An arginine on a helix of the target, a bacterial HEPN domain-containing protein, reaches out to acidic side chains on the middle helix of a 64-residue minibinder. Near it, the target offers a patch of leucines and aromatic residues. Every structure and binding outcome here comes from computation, and none has been measured.

Target sequence: MAPIPFTDKEMEKAWLRNISAYHKTPPLLTNAHRLLLFYAVECGLKAVFMKQKKRKRTDLCPEIAECQHNINKLLDCLEAEGPLRLPEIRMEDIPDKRNNKNKQEKRKLDSGQINQMWRYGGNVISTITRKNEIQASDEDIENKLLKIAKWIAGEINKL

Starting binder: GLSPREEYERRAEAMLTDEEKRQLIAGLDFLAENHVTASEEAFQAVMAELERLGEIARERLAAQ

Predicted complex (target, then binder):
């Protein structure tokens, strides 16, 4: 069954509802408000795309379908300035599934996997930029998403 | 490393019972699946539940 199409107005409404919920919700529990922010940014980027390209339905936007939840790919589709991109992120290592010899599996995530991490209680331990790994926290990624959200608000106001 | 805000969040979540943690996970699952499609009533009901769990955690943490 094909995905349900949504209109540009429905995507903008989802952006507004999720960003409003993020700002109204005090930071109460691990990752809940961060997940709201993630989905707000995703919906907002899709809404900006649809408005800029004058596409009224998501099923008329193969570019968006190919991006799924990947924030950086959505930003690329919008030709957003380079500094808005999210870095690659690392989670805590886990035991390797096929090896009982104390091997660890490193978990490196791109911008399309952050929602999955936060949904299941995972946390950022570092970011990776051009091979440099820097200790980081969930709050660091949250702040980067807030910069993207600010950009989205500005772009929507122009349209 | 953990920021002071993240430390507080972790301590607060630890104050929840196993059942309350399951309710939290259910709320997050709802948001993941329904952030676009949910009715306003359903969305606000989930937000109210998440806020309730947060209030409970804060009260228990403050009582220590």
């Amino acid at each position: 069954m094909a995905p349900i199409p949504f209109t540009d107005k429905e995507m903008e409404k989802a952006w507004l509802r999720n960003i409003s919920a993020y700002h109204k919700t005090p930071p109460l529990l691990t990752n809940a408000h961060r997940l709201l922010l993630f989905y707000a940014v995703e919906c907002g980027l899709k809404a900006v795309f649809m408005k800029q390209k004058k596409r009224k339905r998501t099923d008329l936007c193969p570019e968006i379908a190919e991006c799924q939840h990947n924030i950086n790919k959505l930003l690329d589709c919008l030709e957003a300035e380079g500094p808005l991109r999210l870095p690659e992120i690392r989670m805590e290592d886990i035991p390797d599934k096929r090896n009982n010899k104390n091997k660890q599996e490193k978990r490196k995530l791109d911008s399309g996997q952050i929602n999955q991490m936060w949904r299941y209680g995972g946390n950022v331990i570092s970011t990776i930029t051009r091979k440099n790994e820097i200790q980081a926290s969930d709050e660091d990624i949250e702040n980067k998403l807030l910069k993207i959200a600010k950009w989205i608000a500005g772009e929507i106001n122009k349209l | 490393g953990l920021s002071p805000r993240e430390e507080y969040e972790r301590r607060a979540e630890a104050m929840l019972t196993d059942e309350e943690k399951r309710q939290l996970i259910a709320g997050l699952d709802f948001l993941a699946e329904n952030h676009v499609t949910a009715s306003e009533e359903a969305f606000q009901a989930v937000m109210a539940e998440l806020e309730r769990l947060g209030e409970i955690a804060r009260e228990r943490l403050a009582a220590q």

That arginine is target R119. Each variant below is made from the incumbent, meaning the best design so far, and compared with it. All swaps are in the binder.

## V36P

Binder V36, in helix 2, rests against target F6 and A14. Is V36P worth synthesizing for tighter binding?

No, it is predicted to bind far worse, and no reliable pose emerges. Proline lacks the backbone NH that a helix uses for hydrogen bonding, so it may distort this stretch.

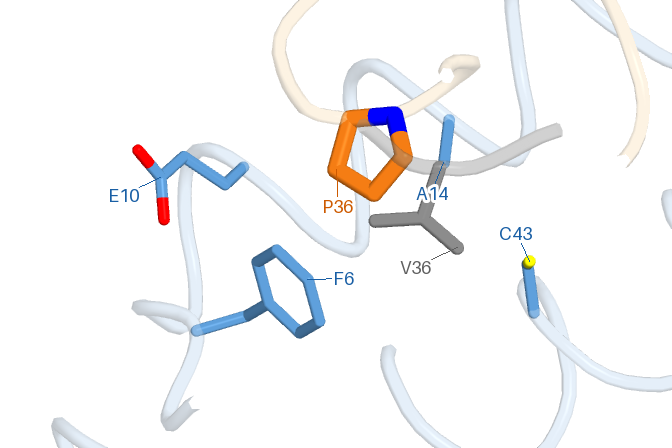
V36P beside target F6, E10, A14 and C43, with the old side chain gray, the new one orange and target residues blue. Each close-up shows one of several predicted models, with close polar atoms joined by dashes; some don't hold up in repeat predictions, and the text doesn't count them.

## A32I and L50I

Binder A32, in helix 2, sits against target Y39 and R119, while binder L50, in helix 3, grazes target L28 and L29. True or false: A32I with L50I leaves binding about equal?

False; predicted binding is much weaker. The binder shifts, with I32 meeting target L35, L36 and Y39, and I50 meeting target T25. Isoleucine may be too bulky at 32, though neither swap is tested alone.

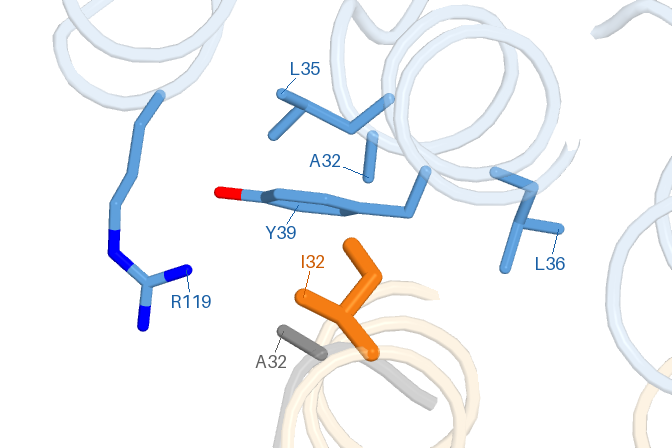
A32I among target A32, L35, L36, Y39 and R119, with the old binder laid onto the new pose.

## E6A

Binder E6, in helix 1, hydrogen-bonds to target S137 and the backbone of target D138 and E139, close to their negative charges. Tighter or looser after E6A?

Tighter, by prediction, and this variant becomes the incumbent. A6 settles against target N123, and binder L2 gains contact with target E92 and N123. A small, neutral side chain probably eases crowding and repulsion enough to outweigh the lost hydrogen bonds.

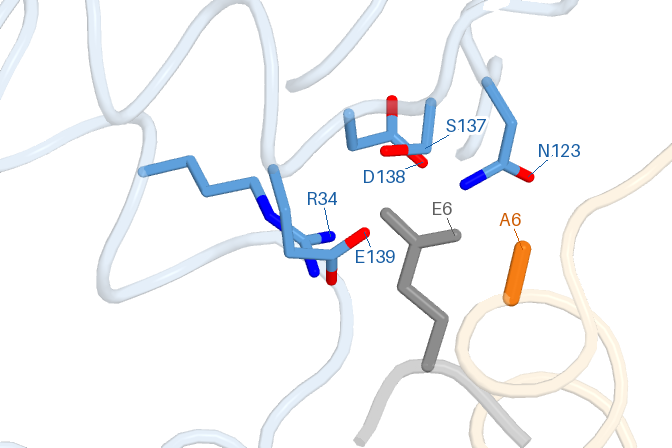
E6A near target R34, N123, S137, D138 and E139.

## F30W

Binder F30, in helix 2, has no consistent contact with the target. What is the verdict on F30W?

Much looser in the model, with no dependable pose. The contacts do not explain this, though a larger ring might disturb the binder's own fold.

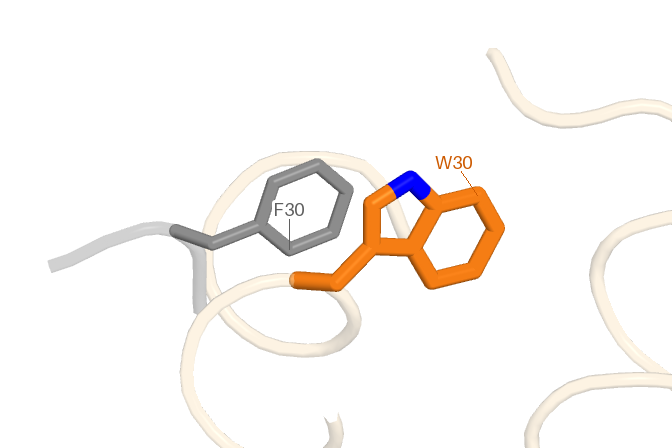
F30W, with no target residue close enough to draw.

## A6M

Binder A6 lies against target N123. Does binding rise after A6M?

No, computed binding falls sharply. M6 reaches target S137 and D138, while binder L2 loses target E92 and N123. Methionine is uncharged, which suggests that size itself matters at position 6.

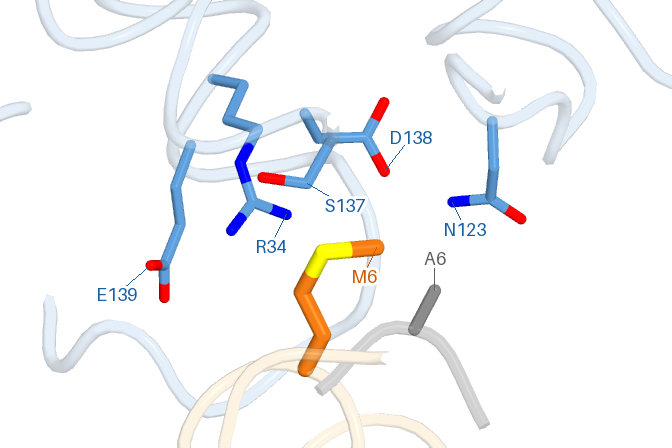
A6M near target R34, N123, S137, D138 and E139.

## R10F and G54A

Binder R10, in helix 1, forms a salt bridge with target E92 and a hydrogen bond with target N123. Binder G54, in helix 3, skims target L28 and L29. Is a variant with R10F and G54A worth making?

No, it is expected to bind far worse. A54 touches target L29, but F10 finds no lasting partner, and binder L2 and A6 leave target N123. Losing the arginine's polar bonds is a plausible cause, although G54A may contribute.

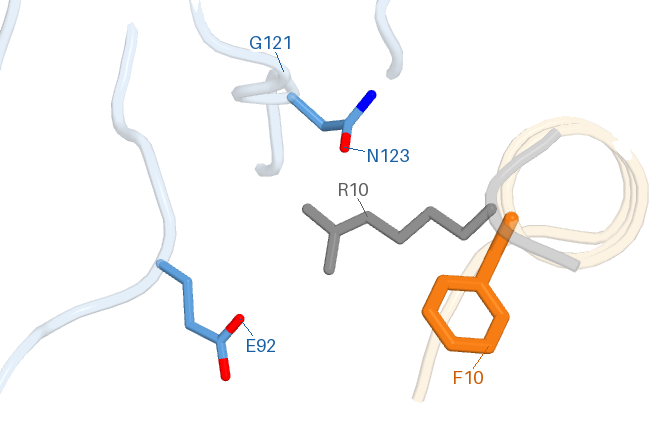
R10F beside target E92, G121 and N123.

## L2N

Binder L2, in the opening loop, leans on target E92 and N123. Is it true that L2N binds about as well as the incumbent?

No, modelled binding is far weaker. N2 only brushes target Q135, binder A6 loses target N123, and binder R10 loses its salt bridge to target E92. Leucine's nonpolar bulk seems to hold this end of the binder in place.

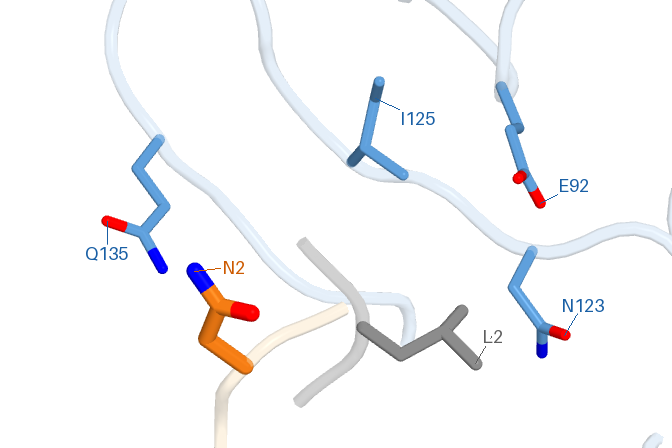
L2N near target E92, N123, I125 and Q135.

## L28F and E40N

Binder L28, in helix 2, nestles against target A32 and L35, and binder E40, in helix 3, pairs with target R17. Do L28F and E40N together tighten or loosen binding?

They loosen it greatly, according to the prediction. In a shifted pose, F28 meets target T25, A32, H33 and L36, while N40 hardly reaches target K13 and R17. An oversized ring, the missing salt bridge or both could be responsible.

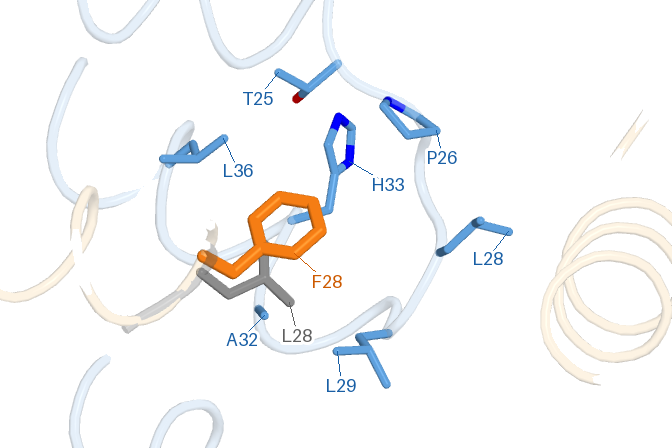
L28F among target T25, A32, H33 and L36, with the old binder laid onto the new pose.

## V36G

Binder V36 covers target F6 and A14. Is binding tighter, looser or the same with V36G?

Looser, as computed. G36 makes only glancing contact with target A14 and R17, and new contacts elsewhere do not compensate. Glycine probably leaves the nonpolar patch uncovered and makes the helix more flexible.

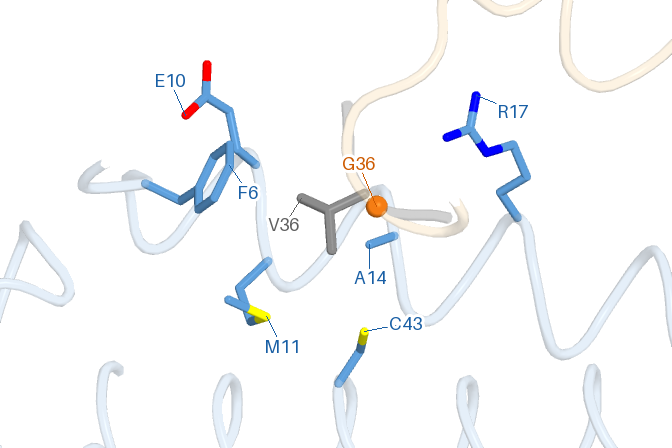
V36G near target F6, M11, A14 and R17.

## A6E and E49S

Binder A6 touches target N123, whereas binder E49, in helix 3, has no regular target partner. Does binding rise with A6E and E49S?

No, it is predicted to fall steeply. S49 stays uninvolved. E6 forms a salt bridge with target R34 but sits near the acidic target E139, and binder L2 loses its hold on target E92 and N123. Since A6E undoes the earlier gain, it is the likelier cause.

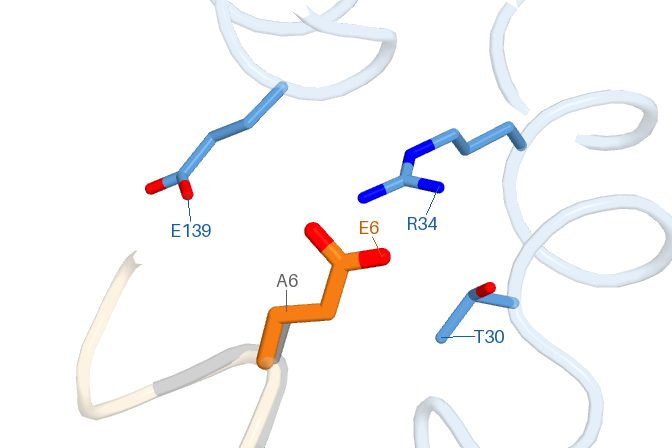
A6E near target T30, R34 and E139, with the old binder laid onto the new pose.

## D29E

Binder D29, in helix 2, forms a salt bridge with target R119. Would D29E be worth synthesizing?

No, expected binding is far worse. E29 has no stable target contact, the pose moves, and binder L2 and A6 come away from target N123. The charge is unchanged, so the pairing apparently depends on aspartate's shorter reach.

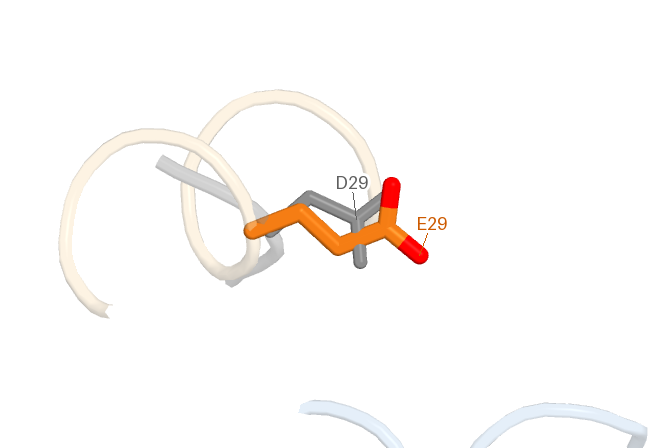
D29E, with the old binder laid onto the new pose and no target residue close enough to draw.

## R5Y and Y8L

In helix 1, binder R5 pairs with target E139 but lies near the positive target R34, and binder Y8 makes no sustained contact. True or false: R5Y with Y8L leaves binding about equal?

False; the variant is predicted to bind worse. Y5 still touches target E139 but cannot form a salt bridge, and L8 has no regular partner. The lost charge pair may explain the drop, though the swaps are not separated.

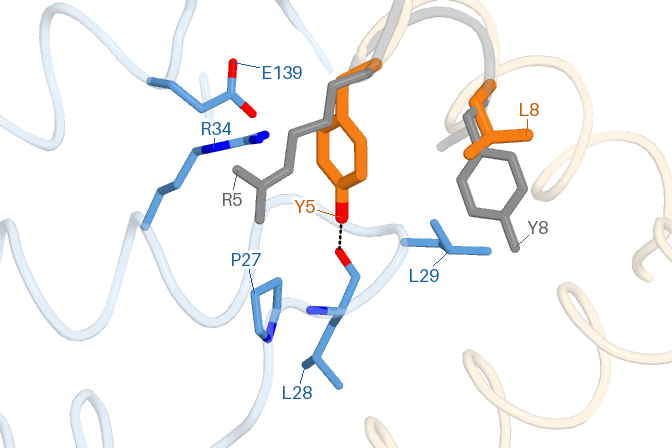
R5Y and Y8L near target P27, L28, L29, R34 and E139.

## E51I

Binder E51, in helix 3, lies against P26 in a target loop. Tighter or looser after E51I?

Tighter in the model, so E51I joins E6A in the incumbent. I51 rests on target L28, which binder R58 gives up, and binder E9 and L24 gain target L29 and T30, respectively. A loop rich in proline and leucine plausibly suits a nonpolar neighbour better than a charged one.

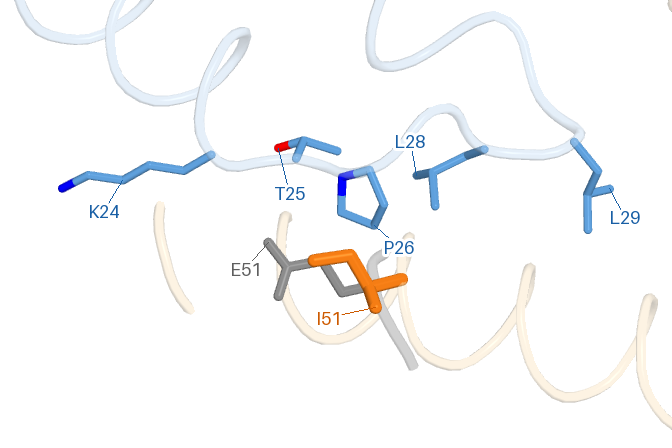
E51I beside target K24, T25, P26, L28 and L29.

## L2K and A6R

Binder L2 contacts target E92 and N123, and binder A6 shares the latter. What is the verdict on L2K with A6R?

Looser, by prediction. R6 keeps contact with target N123, but K2 merely grazes target Q135, and binder R10 loses its bonds to target E92 and N123. Despite the acidic surroundings, neither new charge finds a salt bridge. Shape may matter more here, and either swap could be at fault.

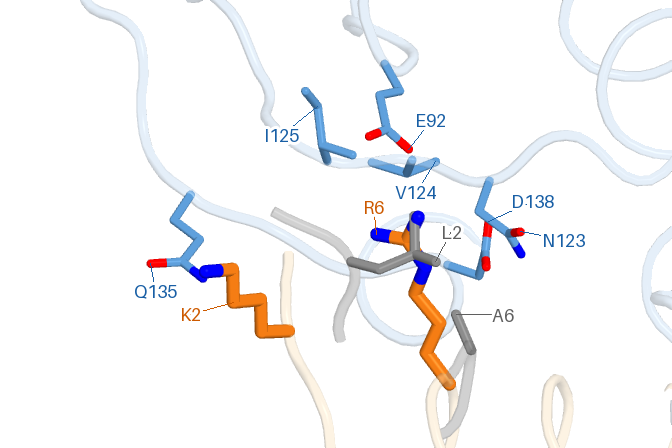
L2K and A6R near target E92, N123, I125, Q135 and D138.

## S39W and F43M

Binder S39, in the loop before helix 3, lightly touches target R17. Binder F43, within that helix, lies across target R17, A21 and L36. Does binding rise after S39W and F43M?

No, computed binding drops a long way. W39 finds no steady partner, M43 only skims target R17, N18 and L36, and binder E40 loses its salt bridge to target R17. The missing phenyl ring may be part of the cause, but the tryptophan could also interfere.

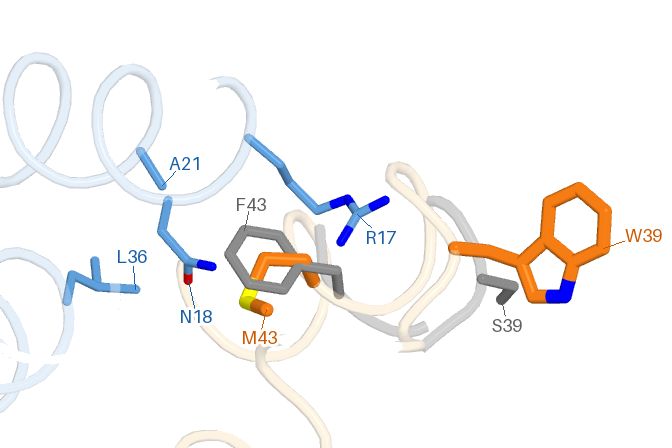
S39W and F43M near target R17, N18, A21 and L36.

## E49S

Binder E49 makes no lasting contact with the target. Is E49S alone worth making for tighter binding?

Probably not; predicted binding looks unchanged, and the incumbent stays. S49 likewise has no target partner. This supports the view that A6E caused the loss when the two swaps came together.

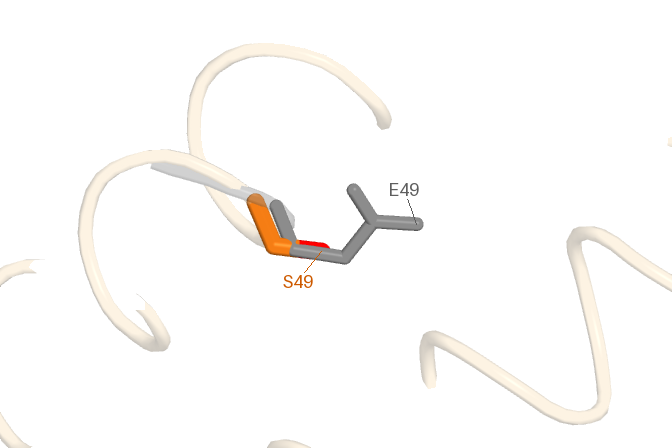
E49S, with no target residue near enough to show.

## E9W

Binder E9, in helix 1, touches target L29 and forms a salt bridge with target R34, near the acidic target D138. Is it true that E9W binds about as well as the incumbent?

No, modelled binding is much worse. W9 spreads over target L29, T30 and G121, but the salt bridge is gone, as are those from binder R10 to target E92 and binder E33 to target R119. Extra packing appears to be a poor trade for these charge pairs.

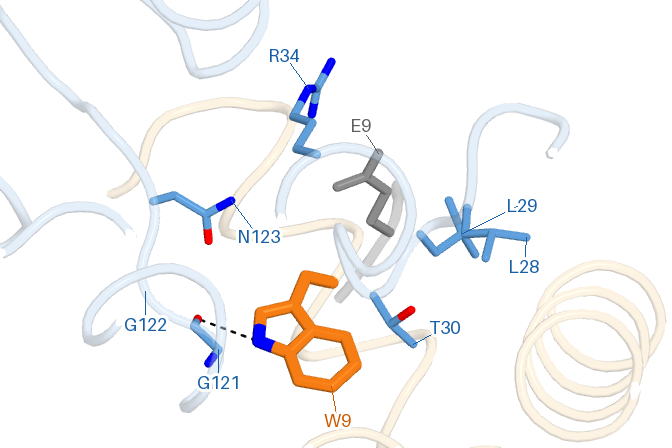
E9W among target L29, T30, R34 and G121.

## F43A

The ring of binder F43 spans target R17, A21 and L36. Tighter or looser after F43A?

Looser, as predicted. A43 has no consistent target contact, and binder E40 again parts from target R17. This single swap suggests that the ring both fills space and steadies that arginine for its salt bridge.

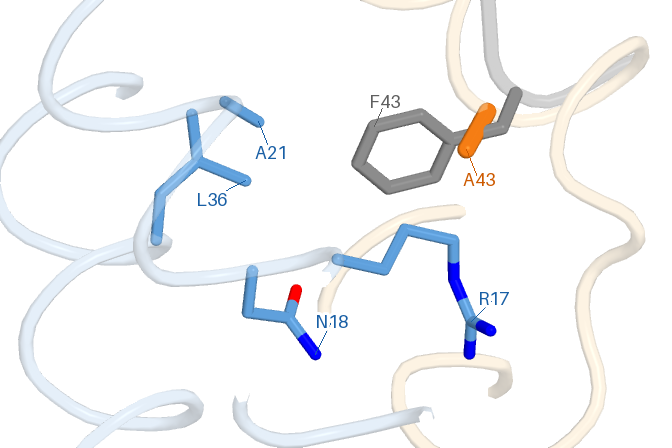
F43A beside target R17, N18, A21 and L36.

## S3A and I25Q

Binder S3, in the opening loop, just brushes target S137, and binder I25, in helix 2, has no regular target contact. Is binding tighter, looser or the same with S3A and I25Q?

Tighter, by computation, and both swaps enter the incumbent. A3 sits against target S137, while Q25 hydrogen-bonds to the backbone of target R119 and leans on target Y120. Binder D29 also gains packing against target R119. Glutamine's amide may help secure this region, but the credit cannot be assigned to either swap alone.

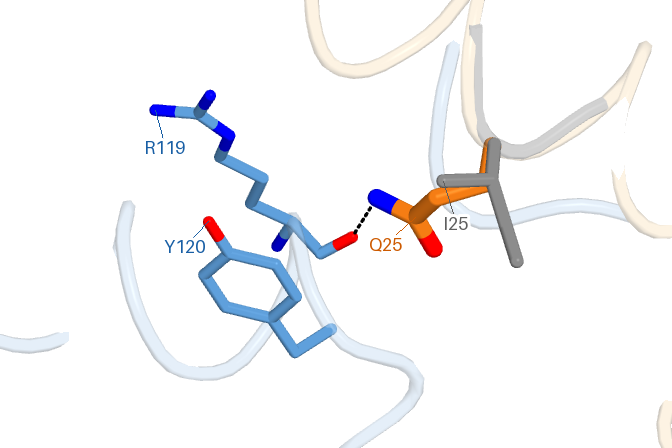
I25Q beside target R119 and Y120.

## What this target wants

The best design carries S3A, E6A, I25Q and E51I. It has a confidently modelled interface and is predicted to bind far better than the starting binder.

Final binder: GLAPRAEYERRAEAMLTDEEKRQLQAGLDFLAENHVTASEEAFQAVMAELIRLGEIARERLAAQ

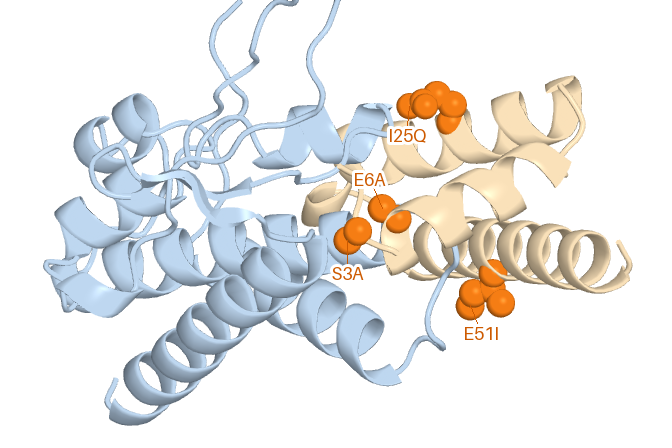
The final complex, with the target pale blue, the binder pale orange and the side chains changed by S3A, E6A, I25Q and E51I as orange spheres.

Along binder helix 2, the predictions favor acidic D29 and E33 facing target R119, with aspartate preferred to glutamate at 29, and a compact nonpolar V36 on target F6 and A14. The best design also keeps binder L28 and a small A32 and adds a hydrogen-bonding Q25, although the evidence for these comes from paired swaps.

Near the binder's N-terminus, they favor nonpolar L2 and small A6 against target N123, along with charges that complement the target: binder E9 for target R34 and, less certainly, binder R5 and R10 for target E139 and E92. On helix 3, they favor aromatic F43 beside the salt bridge from binder E40 to target R17, and nonpolar I51 against the loop around target L28.

The predictions argue against long side chains at binder position 6, polar ones at 2, proline or glycine at 36, and trading salt bridges for bulky rings. Positions without target contacts need care too, since serine is tolerated at 49 but tryptophan at 30 is strongly disfavored.